# Fitting a minibinder to a YbaB/EbfC family protein

The target, a YbaB/EbfC DNA-binding family protein from Micromonosporaceae, poses a mixed chemical problem. Its binding site combines helices rich in glycine, alanine and aliphatic residues with an exposed strand and scattered charges. A 65-residue minibinder must cover the nonpolar surface while leaving polar groups a partner or access to water. All structures and binding outcomes here are computed, not measured.

Target sequence: MAERARRIREAVTVASAELTSEDHAVTVVVGPGGAVRDLQFTSRAARYTGAELGALVVRTIREATGLLQRDLAETLAEITGRRDAAPFAPLPTPAQLRAELDRDAGTPR

Starting binder: MSKEKKEMEIEITRGDALQLVQALRGMSSPNARAFYRSIREALARALDDGDDDATVRVRFEIPLN

Predicted starting complex, target first:
Amino acid sequence: MAERARRIREAVTVASAELTSEDHAVTVVVGPGGAVRDLQFTSRAARYTGAELGALVVRTIREATGLLQRDLAETLAEITGRRDAAPFAPLPTPAQLRAELDRDAGTPR
Amino acid sequence: MSKEKKEMEIEITRGDALQLVQALRGMSSPNARAFYRSIREALARALDDGDDDATVRVRFEIPLN
């Protein structure tokens, strides 16, 4: 039990996914809980309008997070022997994040 | 060393900006921290009316080379 729990914790801790957008303008690395560990832009990003690049960044992060969650779920299923052990928690809603931002920052500046 | 940078301004919805702030809180690199800070600044400038479909403008720098 302690050994399996350690393997689960290690798998979650080291989980990451890297995704580069189709046009190589944006590369993201995400980690546990959908945390964004790195975000890189290339000069190709300058070819987009602000609206286009914004959509690209959001999509790239969401896709990387989805890949991470799928990969982690498969790893956890192998460790536990059960498919329902997946950490398939959705991202918080905008309302939930707004509440967290108000509590976490005290004053959003 | 010939490093050129350009300031870009992206447009995302307020709802997406709020979700990205949560995703970036666990930031581990200077680039991710800078982007997180830029999003927080953009949210602070936006009117606090709760419209998740409203556009938020986030300023940051990208390399040109």
């Amino acid at each position: 039990m302690a050994e399996r729990a350690r393997r689960i914790r290690e798998a979650v801790t080291v989980a990451s996914a890297e995704l580069t957008s189709e046009d190589h303008a944006v590369t993201v690395v995400v980690g546990p809980g959908g945390a964004v560990r790195d975000l890189q832009f290339t000069s190709r990003a300058a070819r987009y309008t602000g609206a286009e690049l914004g959509a690209l960044v959001v999509r790239t992060i969401r896709e990387a997070t989805g890949l991470l969650q799928r990969d982690l779920a498969e790893t956890l299923a192998e460790i536990t022997g059960r498919r329902d052990a997946a950490p398939f928690a959705p991202l918080p809603t905008p309302a939930q994040l707004r509440a967290e931002l108000d509590r976490d920052a005290g004053t959003p500046r | 060393m010939s490093k050129e940078k350009k300031e870009m301004e992206i447009e995302i919805t307020r709802g997406d900006a709020l979700q990205l702030v949560q995703a970036l809180r666990g930031m581990s690199s200077p680039n991710a921290r800078a982007f997180y800070r830029s999003i927080r600044e953009a949210l602070a400038r936006a009117l606090d009316d709760g419209d998740d479909d409203a556009t938020v403008r986030v300023r940051f720098e990208i390399p040109l080379n």

Each step mutates the current lead, the best binder so far, beginning with this one.

## 1. The first strand and both helices

Modelled with the target, Ile10Arg + Arg14Gln + Leu20Arg + Phe35Tyr is seemingly a far weaker binder, with no reliable placement. In the lead, Ile10 covers target Gly50, Leu53 and Gly54, Leu20 meets target Ile61, and Phe35 meets target Leu39 and Val57. Adding charge and polarity there plausibly outweighs any relief from removing Arg14's repulsion with target Arg98.

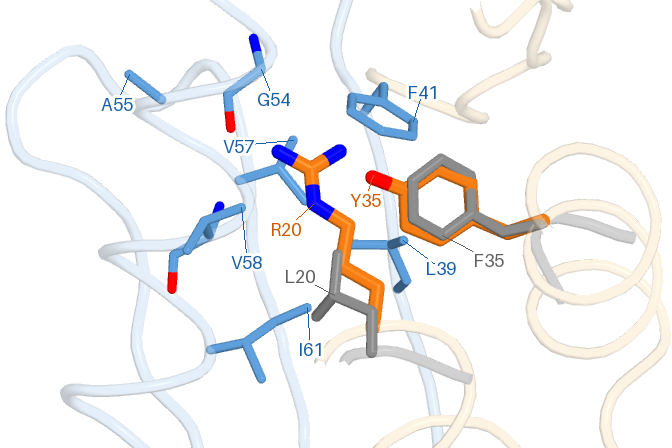
Leu20Arg + Phe35Tyr overlaid on the earlier pose near target Leu39, Val57 and Ile61, with old side chains gray, new ones orange and target residues blue. Dashes in these pictures mark polar contacts in a single prediction; the text goes by what most predictions agree on, which may be fewer bonds.

## 2. Exchanging polar and nonpolar residues

In this model, Ile10His + Leu18Arg + Asn31Leu appears to leave the binder much worse at binding, and its position becomes uncertain. Beyond making strand position 10 polar, it puts a positive charge where Leu18 touches target Pro94, Leu97 and Arg98, and removes the amide that hydrogen-bonds to target Gln40. Any of these could be responsible.

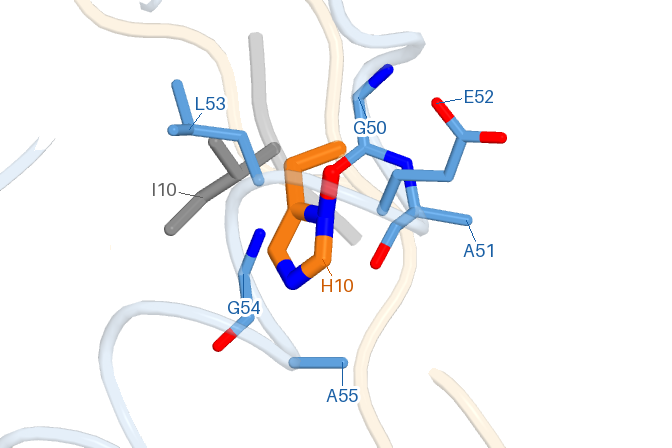
Ile10His beside target Gly50, Leu53 and Gly54.

## 3. The second strand's proline

Pro63Tyr looks like a worse binder than the current lead in the prediction. Pro63 lies against target Phe41 and Thr42 and makes a backbone hydrogen bond with Ser43. Tyrosine may be too bulky, but the variant docks too uncertainly to tell.

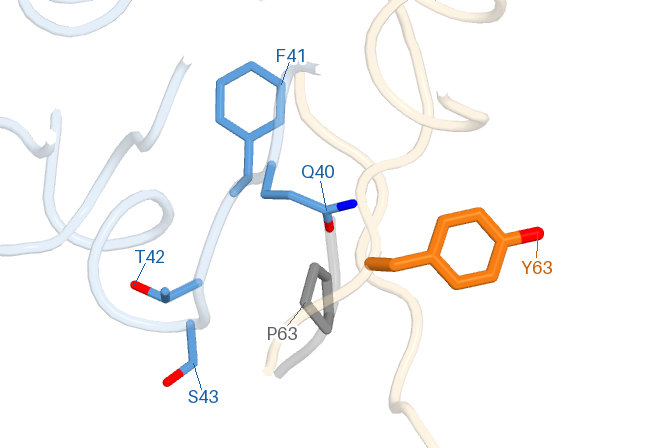
Pro63Tyr overlaid on the earlier pose near target Phe41, Thr42 and Ser43.

## 4. The C-terminal loop

Leu64Gln is predicted to leave binding about as it is. Leu64 only grazes target Ser43 and Ala46, and glutamine finds no lasting partner, so little seems at stake in this pose. The lead keeps leucine.

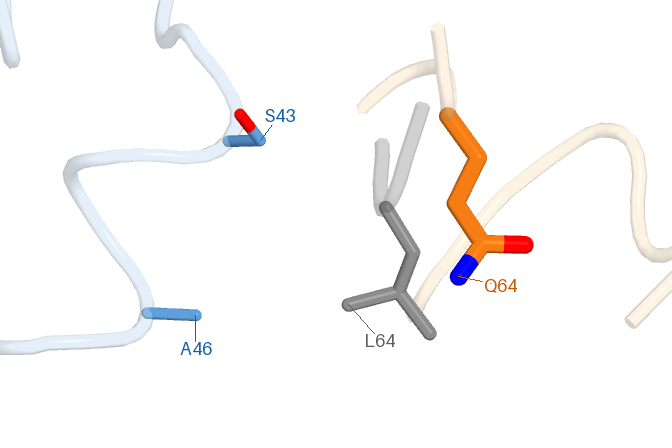
Leu64Gln near target Ser43 and Ala46.

## 5. Two aspartates and the loop

Asp16Glu + Asp48Asn + Leu64Gln is a large predicted loss, leaving no dependable pose. Leu64Gln was neutral alone, and Asp48 merely brushes target Arg98. Suspicion falls on Asp16 in the first helix, which touches target Val58 and forms a salt bridge with Arg62. Glutamate keeps the charge but may carry it too far out.

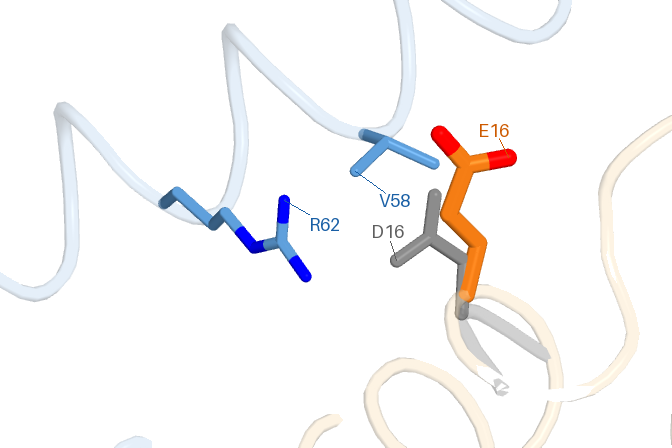
Asp16Glu overlaid on the earlier pose beside target Val58 and Arg62.

## 6. Alanine in the second strand

The modelled Ile62Ala variant is seemingly a stronger binder and becomes the current lead. Ile62 touches target Phe41, Ala45 and Ala46, whereas alanine keeps only Phe41. Binder Met8 shifts from target Ala46 to Phe41, and binder Arg14 no longer sits near target Arg98. The smaller side chain may let the whole binder settle differently.

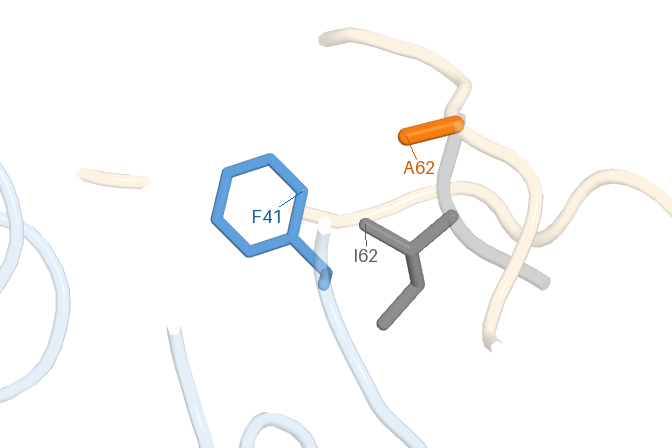
Ile62Ala beside target Phe41, with the old binder overlaid on the new pose.

## 7. Branching in the first helix

In this model, Leu18Ile appears to leave binding no better or worse. Position 18 keeps target Leu97 and trades Pro92 for Leu101, one nonpolar contact for another. Leucine stays.

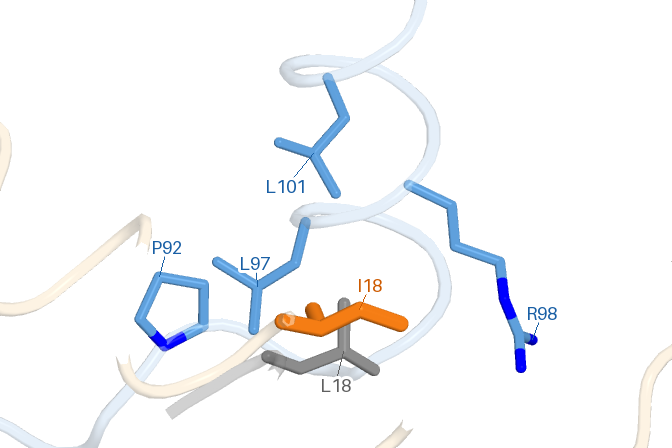
Leu18Ile among target Pro92, Leu97 and Leu101.

## 8. An aromatic at position 16

Asp16Trp looks like a far worse binder than the current lead, and the model cannot place it securely. Tryptophan cannot replace the salt bridge to target Arg62, and its rings may crowd target Val58.

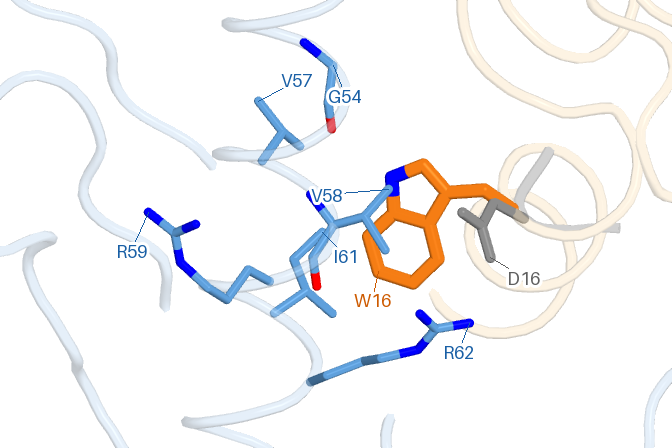
Asp16Trp overlaid on the earlier pose near target Val58 and Arg62.

## 9. Both strands together

Met8Leu + Ile10Leu + Pro63Glu is predicted to strengthen binding, and all three carry forward. Where Met8 reaches only target Phe41, leucine adds Ala45, Ala46 and Leu53. Leu10 keeps target Leu53 and Gly54 and adds Val57, while position 63 just skims Phe41 before and after. Fuller hydrophobic coverage is the likely benefit, though no mutation is tested alone.

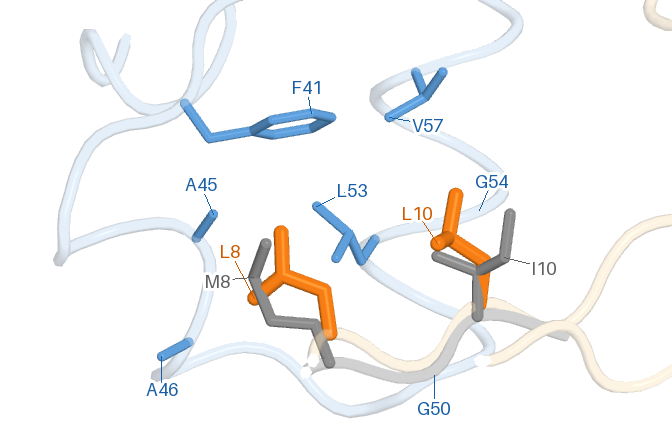
Met8Leu + Ile10Leu against target Phe41, Ala45, Ala46, Leu53 and Val57.

## 10. Methionine at position 16

Asp16Met is a predicted loss for binding. Methionine preserves the contact with target Val58 but gives up the salt bridge to Arg62, and binder Arg25 loses its own to target Asp104. Nonpolar contact seems a poor substitute for a well-placed charge here.

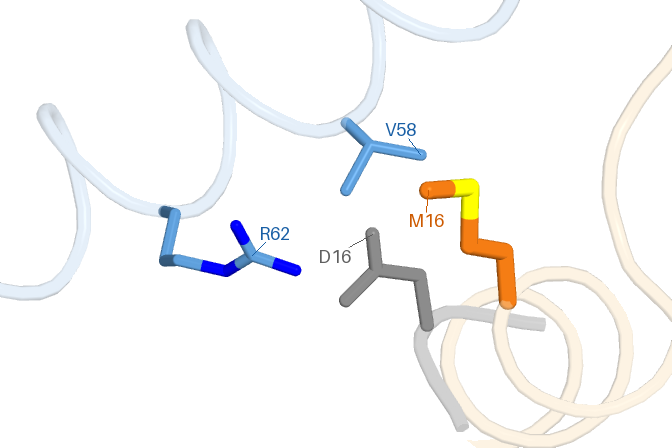
Asp16Met beside target Val58 and Arg62.

## 11. The first strand and second helix

The modelled Glu11Leu + Ile12Ala + Ala32Leu + Arg33Met variant is seemingly a much weaker binder. Leu11 keeps the backbone hydrogen bond to target Gly50, and Leu32 gains contact along target Val36 to Leu39. However, Ala12 loses isoleucine's hold on target Gly54, Met33 touches nothing steadily, and binder Arg25's salt bridge disappears. Added contacts evidently need not mean a better fit.

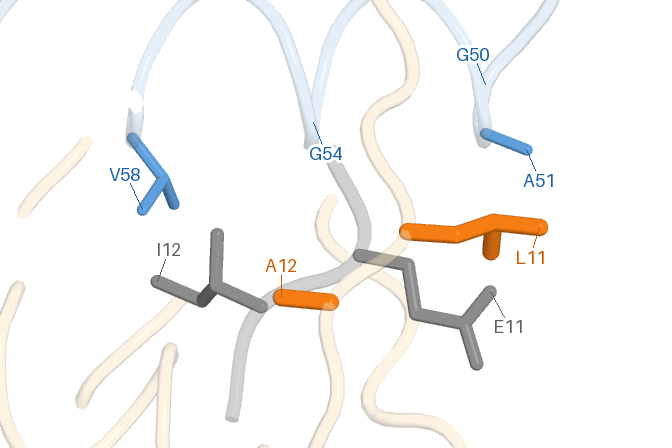
Glu11Leu + Ile12Ala near target Gly50, Ala51 and Gly54.

## 12. Lysine in the loop

In this model, Leu64Lys appears to leave the binder far worse at binding, without a settled pose. Unlike in step 4, Leu64 now rests against target Phe41, Thr42 and Ser43. A charge probably suits this closer contact badly.

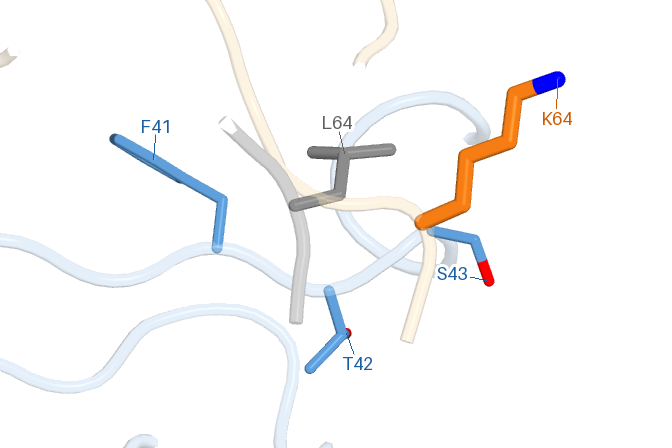
Leu64Lys overlaid on the earlier pose by target Phe41, Thr42 and Ser43.

## 13. Around the first helix

Ile12Gly + Gly15Ala + Gln19Lys + Val21Ile looks much worse than the current lead, with no trustworthy predicted complex. Glycine removes the side chain covering target Gly54, and lysine puts a like charge where Gln19 hydrogen-bonds to target Arg62. Gly15 and Val21 have little target contact, making them less obvious causes.

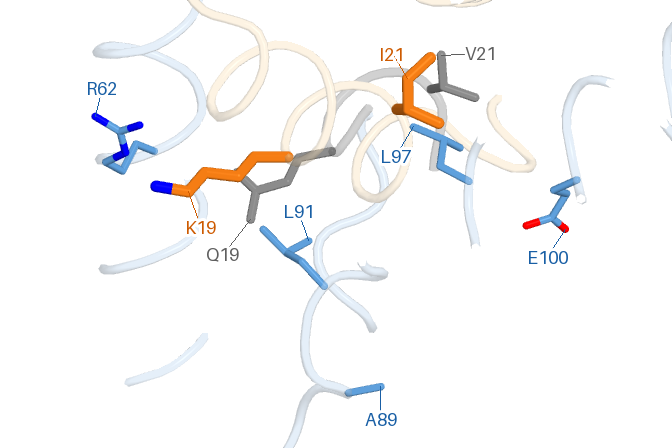
Gln19Lys + Val21Ile near target Arg62, Leu91 and Leu97.

## 14. Revisiting positions 11, 12 and 19

Glu11Ala + Ile12Val + Gln19Tyr + Asp48Ala is predicted to strengthen binding and becomes the current lead. Tyr19 exchanges glutamine's hydrogen bond for broad contact with target Val58, Ile61 and Arg62, a surface suited to an aromatic ring. Ala11 keeps the backbone bond to target Gly50, Val12 still covers Gly54, and position 48 stays clear of the target. Tyrosine is a plausible contributor, but the credit is shared.

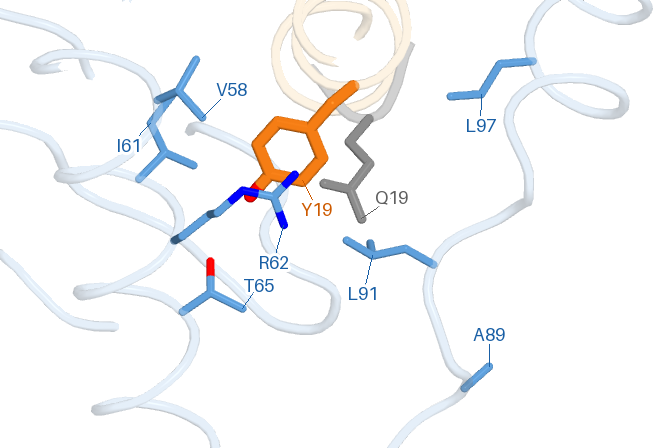
Gln19Tyr against target Val58, Ile61 and Arg62.

## 15. The second strand's phenylalanine

Phe60Ala is binding-neutral in the prediction, so it is not kept. The contact with target Phe41 vanishes, while binder Glu9 and Ala11 gain contact around target Gly50. Either these compensate or the ring contributes little.

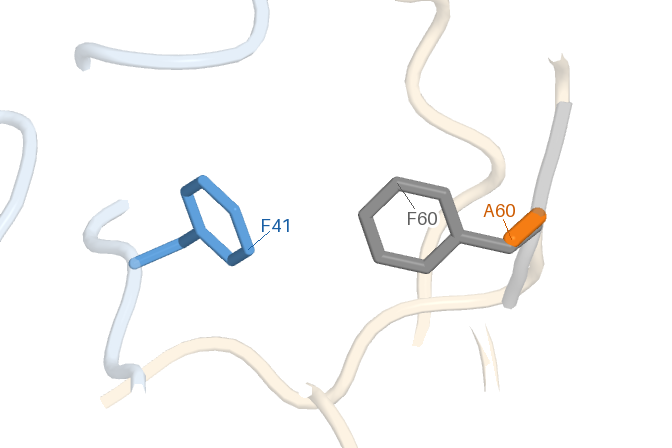
Phe60Ala near target Phe41.

## 16. Along the target's strand

The modelled Ala11Arg + Ser29Glu + Asn65Pro variant is seemingly a far weaker binder. Arg11 retains the backbone bond, but Glu29 brings a like charge to target Asp38. Terminal Asn65 hydrogen-bonds to target Gln40 and the Phe41 backbone; proline, lacking an amide hydrogen, keeps neither bond and touches Thr42 instead. Both changes could contribute.

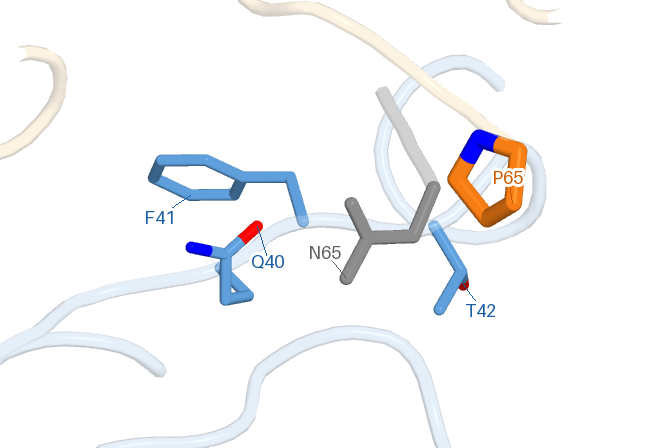
Asn65Pro beside target Gln40, Phe41 and Thr42.

## 17. Related side chains

In this model, Leu8Ile + Leu10Ile + Leu18Phe + Asn31Gln appears to leave binding much worse. Ile8 gives up target Phe41, Ala45 and Ala46, and Ile10 loses Gly50. Gln31 loses asparagine's hydrogen bond to the target Leu39 backbone. Phe18 adds target Pro94, apparently too little to compensate. Similar chemistry need not give similar shape.

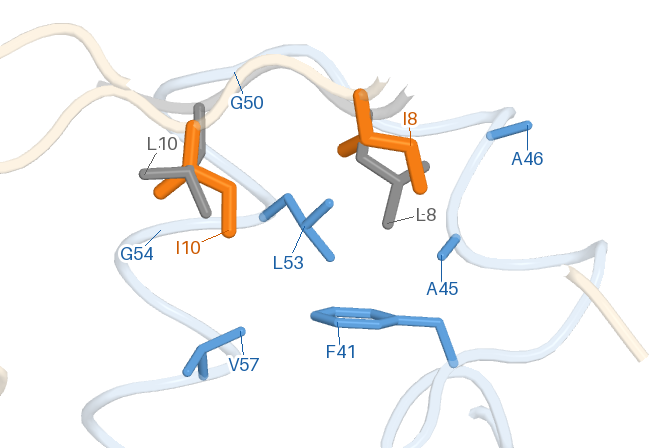
Leu8Ile + Leu10Ile near target Phe41, Ala46, Gly50 and Leu53.

## 18. Side chains on both helices

Leu18Ile + Leu24Ala + Ala32Gly looks like a worse binder than the current lead in the prediction. Position 18 moves from target Leu97 to Arg98, Ala24 hardly reaches the target Val36 that leucine covers, and Gly32 loses a faint touch on Leu39. Since Leu18Ile was neutral earlier, thinner packing or a glycine-loosened helix seems the likelier cause.

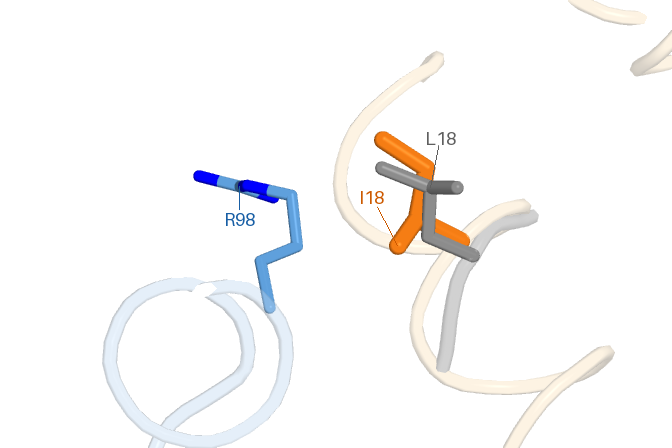
Leu18Ile near target Arg98, with the old binder overlaid on the new pose.

## 19. Serine in the loop

Leu64Ser is predicted to weaken binding greatly. Serine only skims target Phe41, Thr42 and Ser43, and binder Asn31 loses its bond to the target Leu39 backbone. As lysine also suggests, this position now seems to need nonpolar bulk.

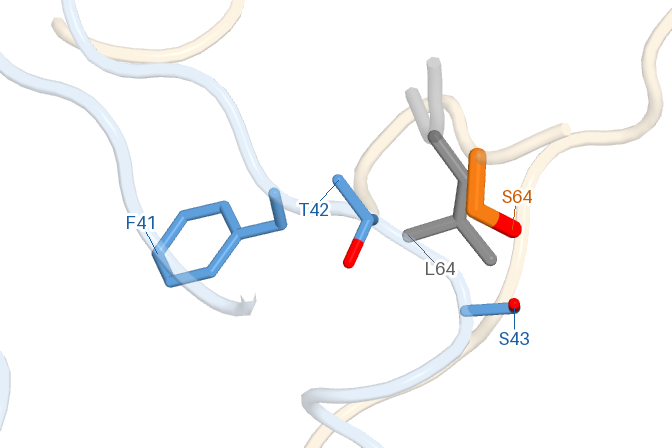
Leu64Ser beside target Phe41, Thr42 and Ser43.

## The resulting design

The best design comes from step 14 and carries Met8Leu + Ile10Leu + Glu11Ala + Ile12Val + Gln19Tyr + Asp48Ala + Ile62Ala + Pro63Glu. It is predicted to bind far better than the starting binder, with a confidently modelled interface.

Final binder: MSKEKKELELAVTRGDALYLVQALRGMSSPNARAFYRSIREALARALADGDDDATVRVRFEAELN

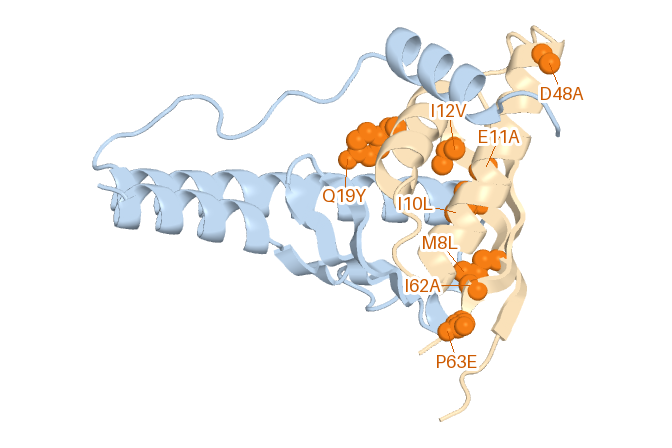
The final complex, with the target pale blue, the binder pale orange and side chains that differ from the start as orange spheres.

## What this target wants

The predictions favor hydrophobic coverage of the target from Phe41 to Ile61: leucines at binder positions 8 and 10, valine or isoleucine at 12, and tyrosine at 19, although these are only tested in combinations. Single mutations support a small residue at 62, aspartate at 16 facing target Arg62, and leucine at 64 once it lies against target Phe41. Along the target's strand, the favored design keeps Leu24 on Val36 and hydrogen bonds from Asn31 and Asn65. Position 18 accepts either leucine or isoleucine, and the ring at 60 appears dispensable.

The predictions disfavor nonpolar replacements for Asp16 and lysine or serine at 64. Less directly, they warn against charges in the hydrophobic patch, trimming position 12 to alanine or glycine, and like charges facing target Asp38 or Arg62.